# Side-chain substitutions in an antibody Fv against CynR

The target was the HTH-type transcriptional regulator CynR from Silicimonas sp.

Target sequence: MNPLTMKHLRYFEALARLGHFGRAAEDCAITQPALSMQIRELEEIVGAPLVERAARQIRLTALGEDFAARARDPARGRRAG

Starting Fv, with VH and VL each numbered sequentially: VH: QVQLVQSGAEVKKPGASVKVSCKASGYTFTDYYMHWVRQAPGQGLEYMGWIYPEDGETNYAQKFQGRVTMTRDTSISTVYMEVRRLRSDDTAVYYCATQIRNVSVWGQGTLVTVSS VL: DIVMTQSPSSLSASVGDRVTITCRASQNIYGVLHWYQHEPGKAPKLLIYAASRLGGGVTSRFSGSGSGTDFTLTISTLQPEDFATYYCLQNYINSGTFGGGTKVDIK

Here is the predicted structure of the unmutated complex.
Amino acid sequence: MNPLTMKHLRYFEALARLGHFGRAAEDCAITQPALSMQIRELEEIVGAPLVERAARQIRLTALGEDFAARARDPARGRRAG
Amino acid sequence: QVQLVQSGAEVKKPGASVKVSCKASGYTFTDYYMHWVRQAPGQGLEYMGWIYPEDGETNYAQKFQGRVTMTRDTSISTVYMEVRRLRSDDTAVYYCATQIRNVSVWGQGTLVTVSS
Amino acid sequence: DIVMTQSPSSLSASVGDRVTITCRASQNIYGVLHWYQHEPGKAPKLLIYAASRLGGGVTSRFSGSGSGTDFTLTISTLQPEDFATYYCLQNYINSGTFGGGTKVDIK
């Protein structure tokens, strides 16, 4: 029952936009290890990789690119209140 | 070890409110989402919503918006779920549940009967 | 809310049969789908989480597959203890939704 949350979306969107764990972590006002842990948790929740680990530079998987586009769309990420 | 213990069965009249408690033990209460699920007699499982105990953030299924409130008290590791303006079709067993990594943990269930 | 269409609603099977149950989501939920087993009078039990990951203490006779909108639970060799009702649950952003359930009865 682990929900995918708006926090996961915000962190992933920052990583996708900035292309660098350190810069994304700074943008989100968290540590780089904390961001990395949140991205791993997100990948466990969705059941597939979103980031290519083998590359030295940040590259998104095809699924990661699709997910990044959804993370930028407020209508898909909007919480029912 | 890990345990969720719910408050006892309740009988209510239409229009009343009910508040069910769920006390957690054996794990770090604030680290995991708490979910509420109900099952009416002869029906399937129905998801109601979640609360995150660390900050109290909630999310409710659309059917329950405006009628359900979830709260927590971190000092006693307890969540509460309240349903207002009860109807006869709110008769169900109500469960709290959490998932800790690869294992789900469920409360024993609380029967709420709504009858005139 | 995301609608989960689960099929079949019920089935009869014999011990040893291979059983397949499906859920379809009304929109892309990636892999955020879980499978539960429920026996009357007991709490539900997690079988599969994140579409394909085996729950703790769950026999490998259970497997899950799918992503996006179409998901499948498979019981490779049905055992007497597997006669129960099965539910999928999506918990993708905002509220979760259960499928309607599949009751597996002994033939």

All structures and changes in binding described here are computational predictions, not experimental observations.

## 1. VH Gln99 to Asn

Changing VH Gln99 to Asn gave a design far inferior to the parent by the score. This CDR-H3 glutamine had hydrogen-bonded to the backbone of target Met1. The variant could not be placed reliably on the target. Asparagine has the same amide on a shorter arm, so it may have fallen short.

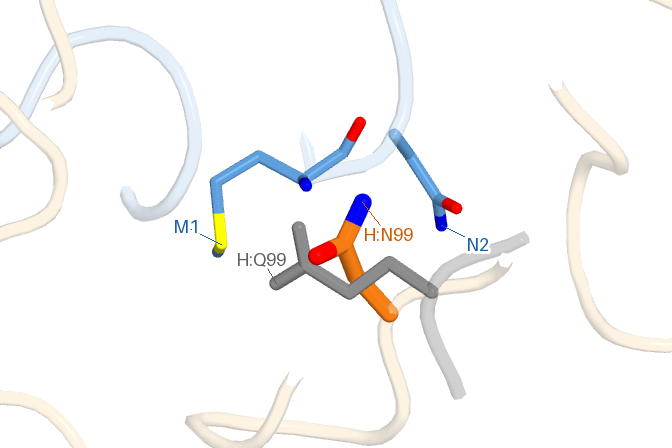
VH Gln99 to Asn beside target Met1 and Asn2, with the old side chain gray, the new one orange and target residues blue. Each close-up shows one of several predicted models, with close polar atoms joined by dashes; the text goes by what most predictions agree on, which may be fewer bonds.

## 2. VH Gln99 to Tyr

With VH Gln99 changed to Tyr, the design was inferior by the score. Again the binding geometry was uncertain. A rigid phenol is probably a poor stand-in for a flexible amide in reaching the target's Met1 backbone.

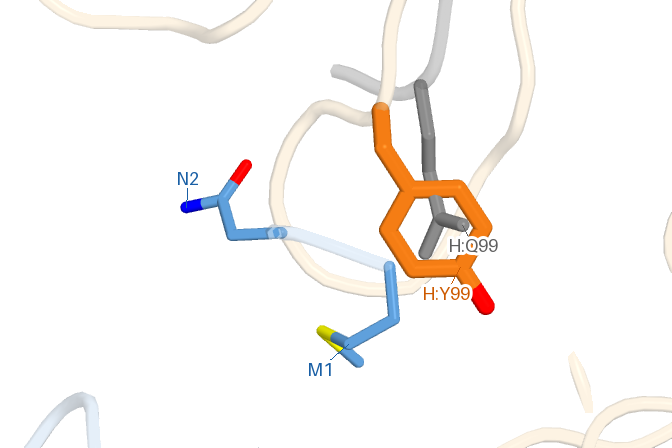
VH Gln99 to Tyr, with target Met1 and Asn2.

## 3. VH Tyr33 to Arg

VH Tyr33 to Arg left the design about level with the parent. The CDR-H1 tyrosine had rested against target Pro3 and Thr5, whereas arginine touched only Pro3. Elsewhere, VL Tyr92 gained a hydrogen bond to target Arg70, perhaps offsetting the loss. The starting design remained the parent.

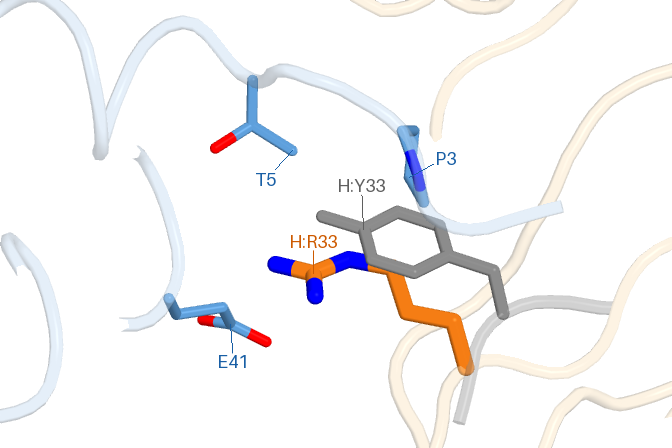
VH Tyr33 to Arg near target Pro3, Thr5 and Glu41.

## 4. VH Tyr33 to Trp

VH Tyr33 to Trp proved superior by the score. Tryptophan kept the contacts with target Pro3 and Thr5 and added Asn2, His8 and Glu41, while VH Trp50 also met target Thr5. The broader ring system seemed to bridge the target's N-terminal loop and the nearby helices. This design became the parent.

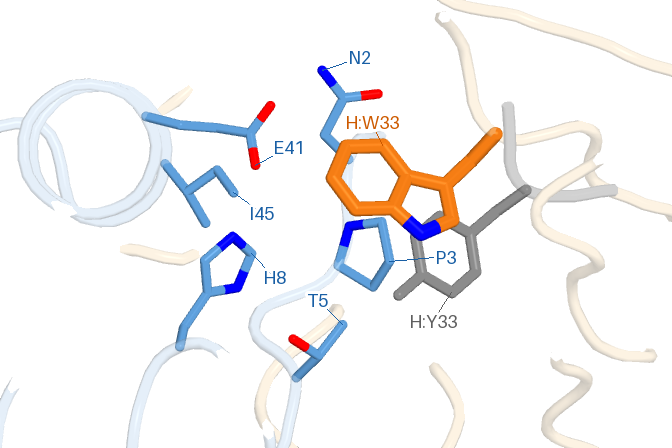
VH Tyr33 to Trp among target Asn2, Pro3, Thr5, His8, Glu41 and Ile45.

## 5. VL Asn91 to Gln

The score rated VL Asn91 to Gln far inferior. In CDR-L3, asparagine had hydrogen-bonded to the target's Met1 backbone, touched Pro3 and paired main chain to main chain with Leu4. Glutamine kept the Pro3 and Leu4 contacts and touched Met1, but bonded to the Asn2 backbone instead.

VH His35, Tyr47 and Gln99 gained contacts, but VH Trp33 lost target Asn2, VH Ala97 lost target Met1, and VL His34 lost its hydrogen bond to that methionine's backbone. The extra methylene may have unsettled the target's N-terminus.

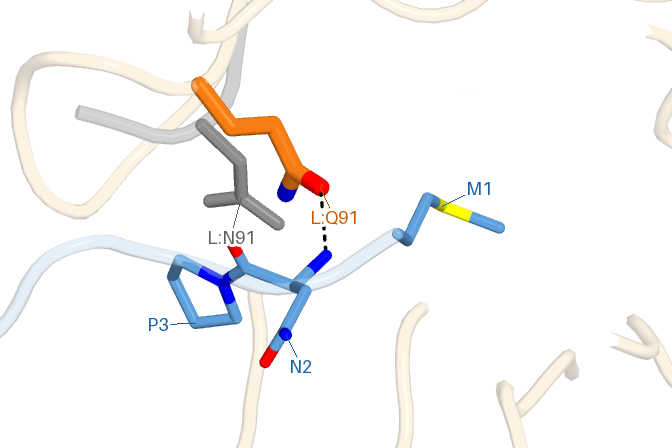
VL Asn91 to Gln, with target Met1, Asn2 and Pro3.

## 6. VL Tyr30 to Asn

Substituting VL Tyr30 to Asn made the design far inferior by the score. The CDR-L1 tyrosine had lain along a target helix, touching Leu63, Phe67 and Arg70 and hydrogen-bonding to Asp66. No dependable arrangement emerged for the variant, but a small amide would be unlikely to cover this partly hydrophobic patch.

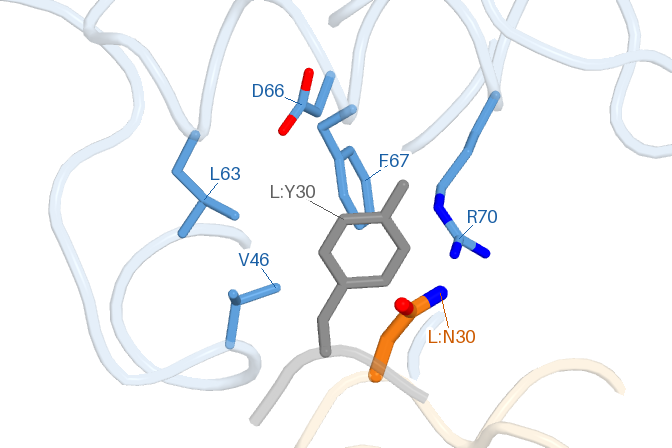
VL Tyr30 to Asn beside target Val46, Leu63, Asp66, Phe67 and Arg70.

## 7. VL Ile93 to Leu

VL Ile93 to Leu came out superior by the score. Isoleucine, in CDR-L3, had contacted target Leu4, Met6 and Leu9. Leucine kept these, added Thr5 and formed a main-chain hydrogen bond with Leu4. Moving the side-chain branch away from the backbone may have let the chains approach more closely while preserving the hydrophobic fit. The substitution was carried forward.

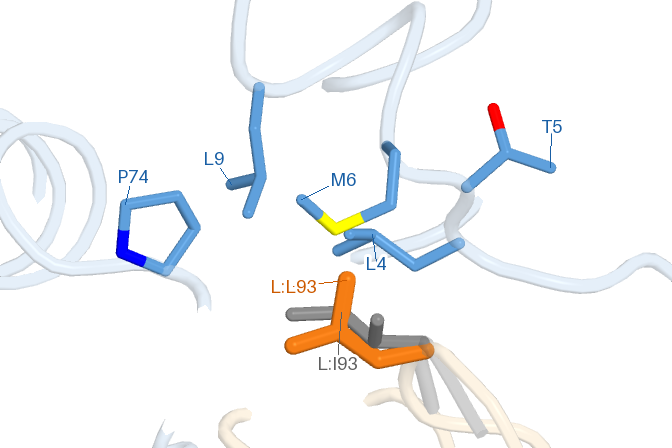
VL Ile93 to Leu near target Leu4, Thr5, Met6, Leu9 and Pro74.

## 8. VL Asn91 to Asp

For VL Asn91 to Asp, the result was far inferior by the score. The model could not settle on how this variant bound. Aspartate has nearly the shape of asparagine, but is charged and normally cannot donate a hydrogen bond, which might have cost it the link to the target's Met1 backbone.

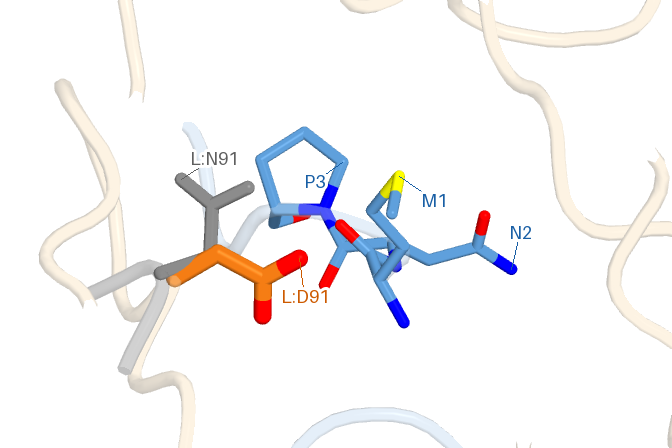
VL Asn91 to Asp, laid onto the parent's pose, with target Met1, Asn2 and Pro3.

## 9. VL Tyr30 to Gln

VL Tyr30 to Gln was inferior to the parent by the score. Glutamine still touched target Phe67, but gave up Leu63, Arg70 and the hydrogen bond to Asp66. Together with the asparagine trial, this suggested that an amide could not replace the ring's surface and the hydroxyl's reach.

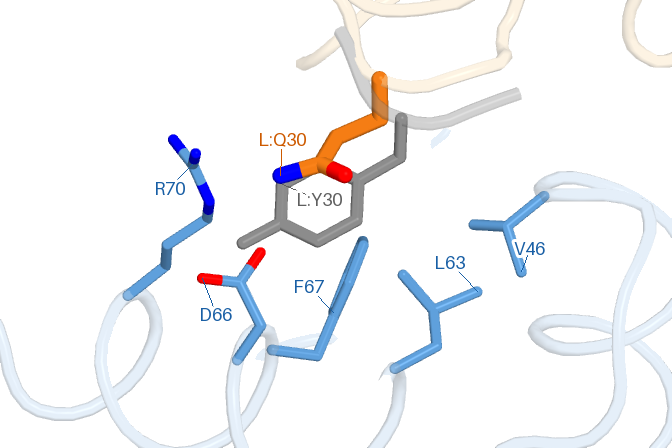
VL Tyr30 to Gln, with target Val46, Leu63, Asp66, Phe67 and Arg70.

## 10. VL Leu89 to Tyr

By the score, VL Leu89 to Tyr was far inferior. Both side chains at this CDR-L3 position touched target Met1, but with tyrosine present VH Ala97 no longer did. That loss alone hardly explains so large a drop, although the ring may have crowded the methionine's pocket between VH and VL.

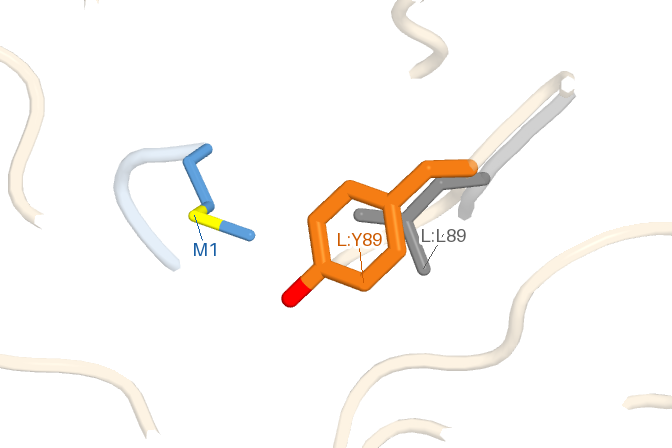
VL Leu89 to Tyr next to target Met1.

## 11. VL Gln27 to Pro

The score barely distinguished VL Gln27 to Pro from the parent. This CDR-L1 glutamine had only grazed target Gly77, and proline made no consistent contact with the target. The position appeared peripheral, and the substitution was not kept.

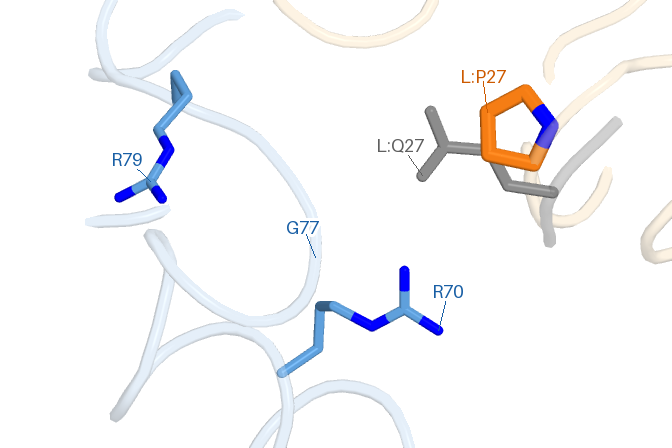
VL Gln27 to Pro, with target Arg70, Gly77 and Arg79.

## 12. VL His34 to Phe

Changing VL His34 to Phe produced a design superior by the score. The CDR-L1 histidine had touched target Met1 and hydrogen-bonded to its backbone. Phenylalanine gave up that bond but contacted both Met1 and Asn2, and VH Gln99 gained a hydrogen bond to the target's Asn2 backbone. A nonpolar ring plausibly suited the methionine better, with the new bond compensating for the old. This design became the parent.

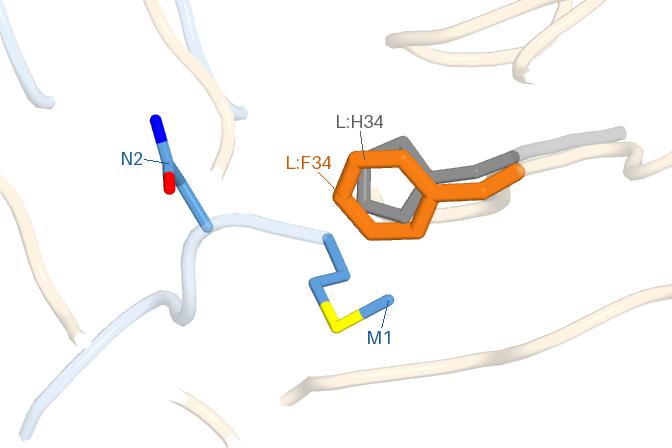
VL His34 to Phe beside target Met1 and Asn2.

## 13. VH Trp33 to Leu

VH Trp33 to Leu scored as inferior. Of tryptophan's contacts with target Asn2, Pro3, Thr5, His8 and Glu41, leucine retained only Pro3, and VH Trp50 lost target Thr5. Hydrophobicity alone seemed unable to replace a wide, flat ring.

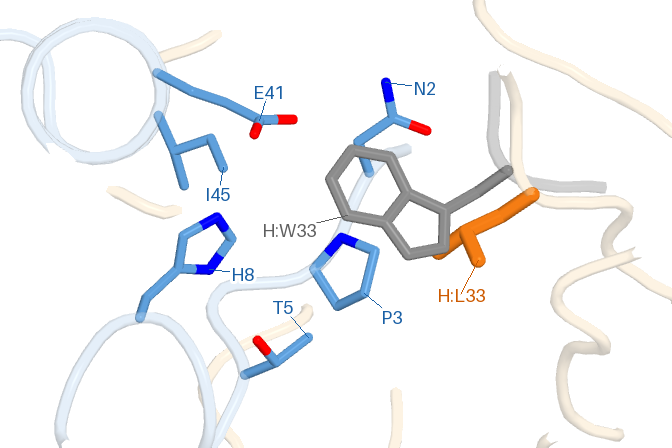
VH Trp33 to Leu among target Asn2, Pro3, Thr5, His8, Glu41 and Ile45.

## 14. VL Asn91 to Ile

With VL Asn91 changed to Ile, the score was inferior to the parent's. Isoleucine touched target Met1 and Pro3 and kept the main-chain pairing with Leu4, but lacked asparagine's hydrogen bond to Met1. VL Tyr36 also lost its bond to target Met1, while VH His35 gained one. VH Gln99 lost its bond and contact with target Asn2 and leaned on Met1 instead. All the replacements tried at VL position 91 suggested a need for a short, neutral hydrogen-bond donor.

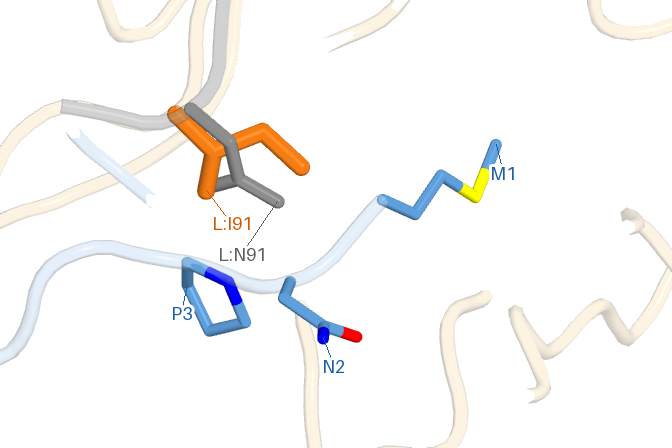
VL Asn91 to Ile near target Met1, Asn2 and Pro3.

## 15. VH Gln99 to Trp

The substitution VH Gln99 to Trp was far inferior by the score. In this parent, glutamine touched target Asn2 and hydrogen-bonded to the backbones of both Met1 and Asn2. The variant's placement was too uncertain to interpret. With asparagine and tyrosine also inferior, the site probably depended on glutamine's combination of length, flexibility and polarity.

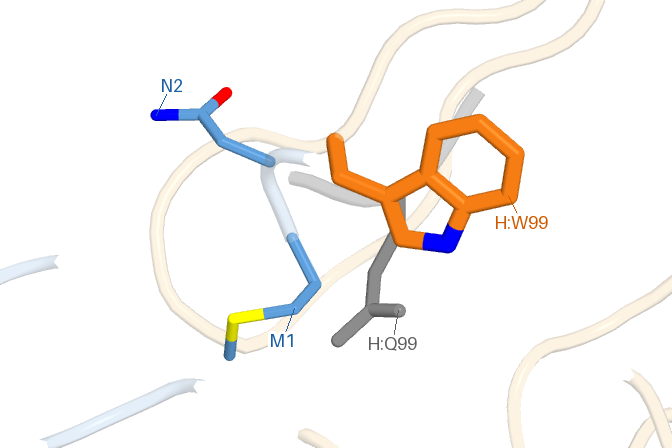
VH Gln99 to Trp, with target Met1 and Asn2.

## What the predictions favor against CynR

The best design overall combined VH Tyr33 to Trp, VL Ile93 to Leu and VL His34 to Phe. It was far superior to the starting Fv by the score, and its interface was predicted with confidence.

Final sequence: VH: QVQLVQSGAEVKKPGASVKVSCKASGYTFTDYWMHWVRQAPGQGLEYMGWIYPEDGETNYAQKFQGRVTMTRDTSISTVYMEVRRLRSDDTAVYYCATQIRNVSVWGQGTLVTVSS VL: DIVMTQSPSSLSASVGDRVTITCRASQNIYGVLFWYQHEPGKAPKLLIYAASRLGGGVTSRFSGSGSGTDFTLTISTLQPEDFATYYCLQNYLNSGTFGGGTKVDIK

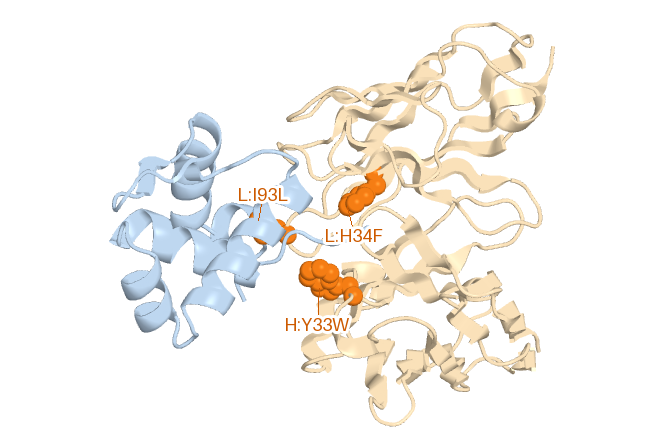
The final complex, with the target pale blue, the binder pale orange and side chains that differ from the start as orange spheres.

The predictions favored enclosing the target's N-terminus between the variable domains. Target Met1 sat in a largely hydrophobic pocket formed by VH His35, Ala97 and Trp106 and VL Phe34, Tyr36 and Leu89. Its backbone was held by hydrogen bonds from VH Gln99, VL Asn91 and VL Tyr36.

Beyond that pocket, the model preferred a broad aromatic at VH Trp33, spanning the target's loop and helices, and a nonpolar side chain at VL Leu93 against target Leu4, Met6 and Leu9. At VL Tyr30 it favored a ring over target Leu63 and Phe67, with a hydroxyl for Asp66.

The changes to avoid were altering the length or chemistry of the amides at VH Gln99 and VL Asn91, adding bulk at VL Leu89, and replacing VH Trp33 or VL Tyr30 with smaller, nonaromatic side chains.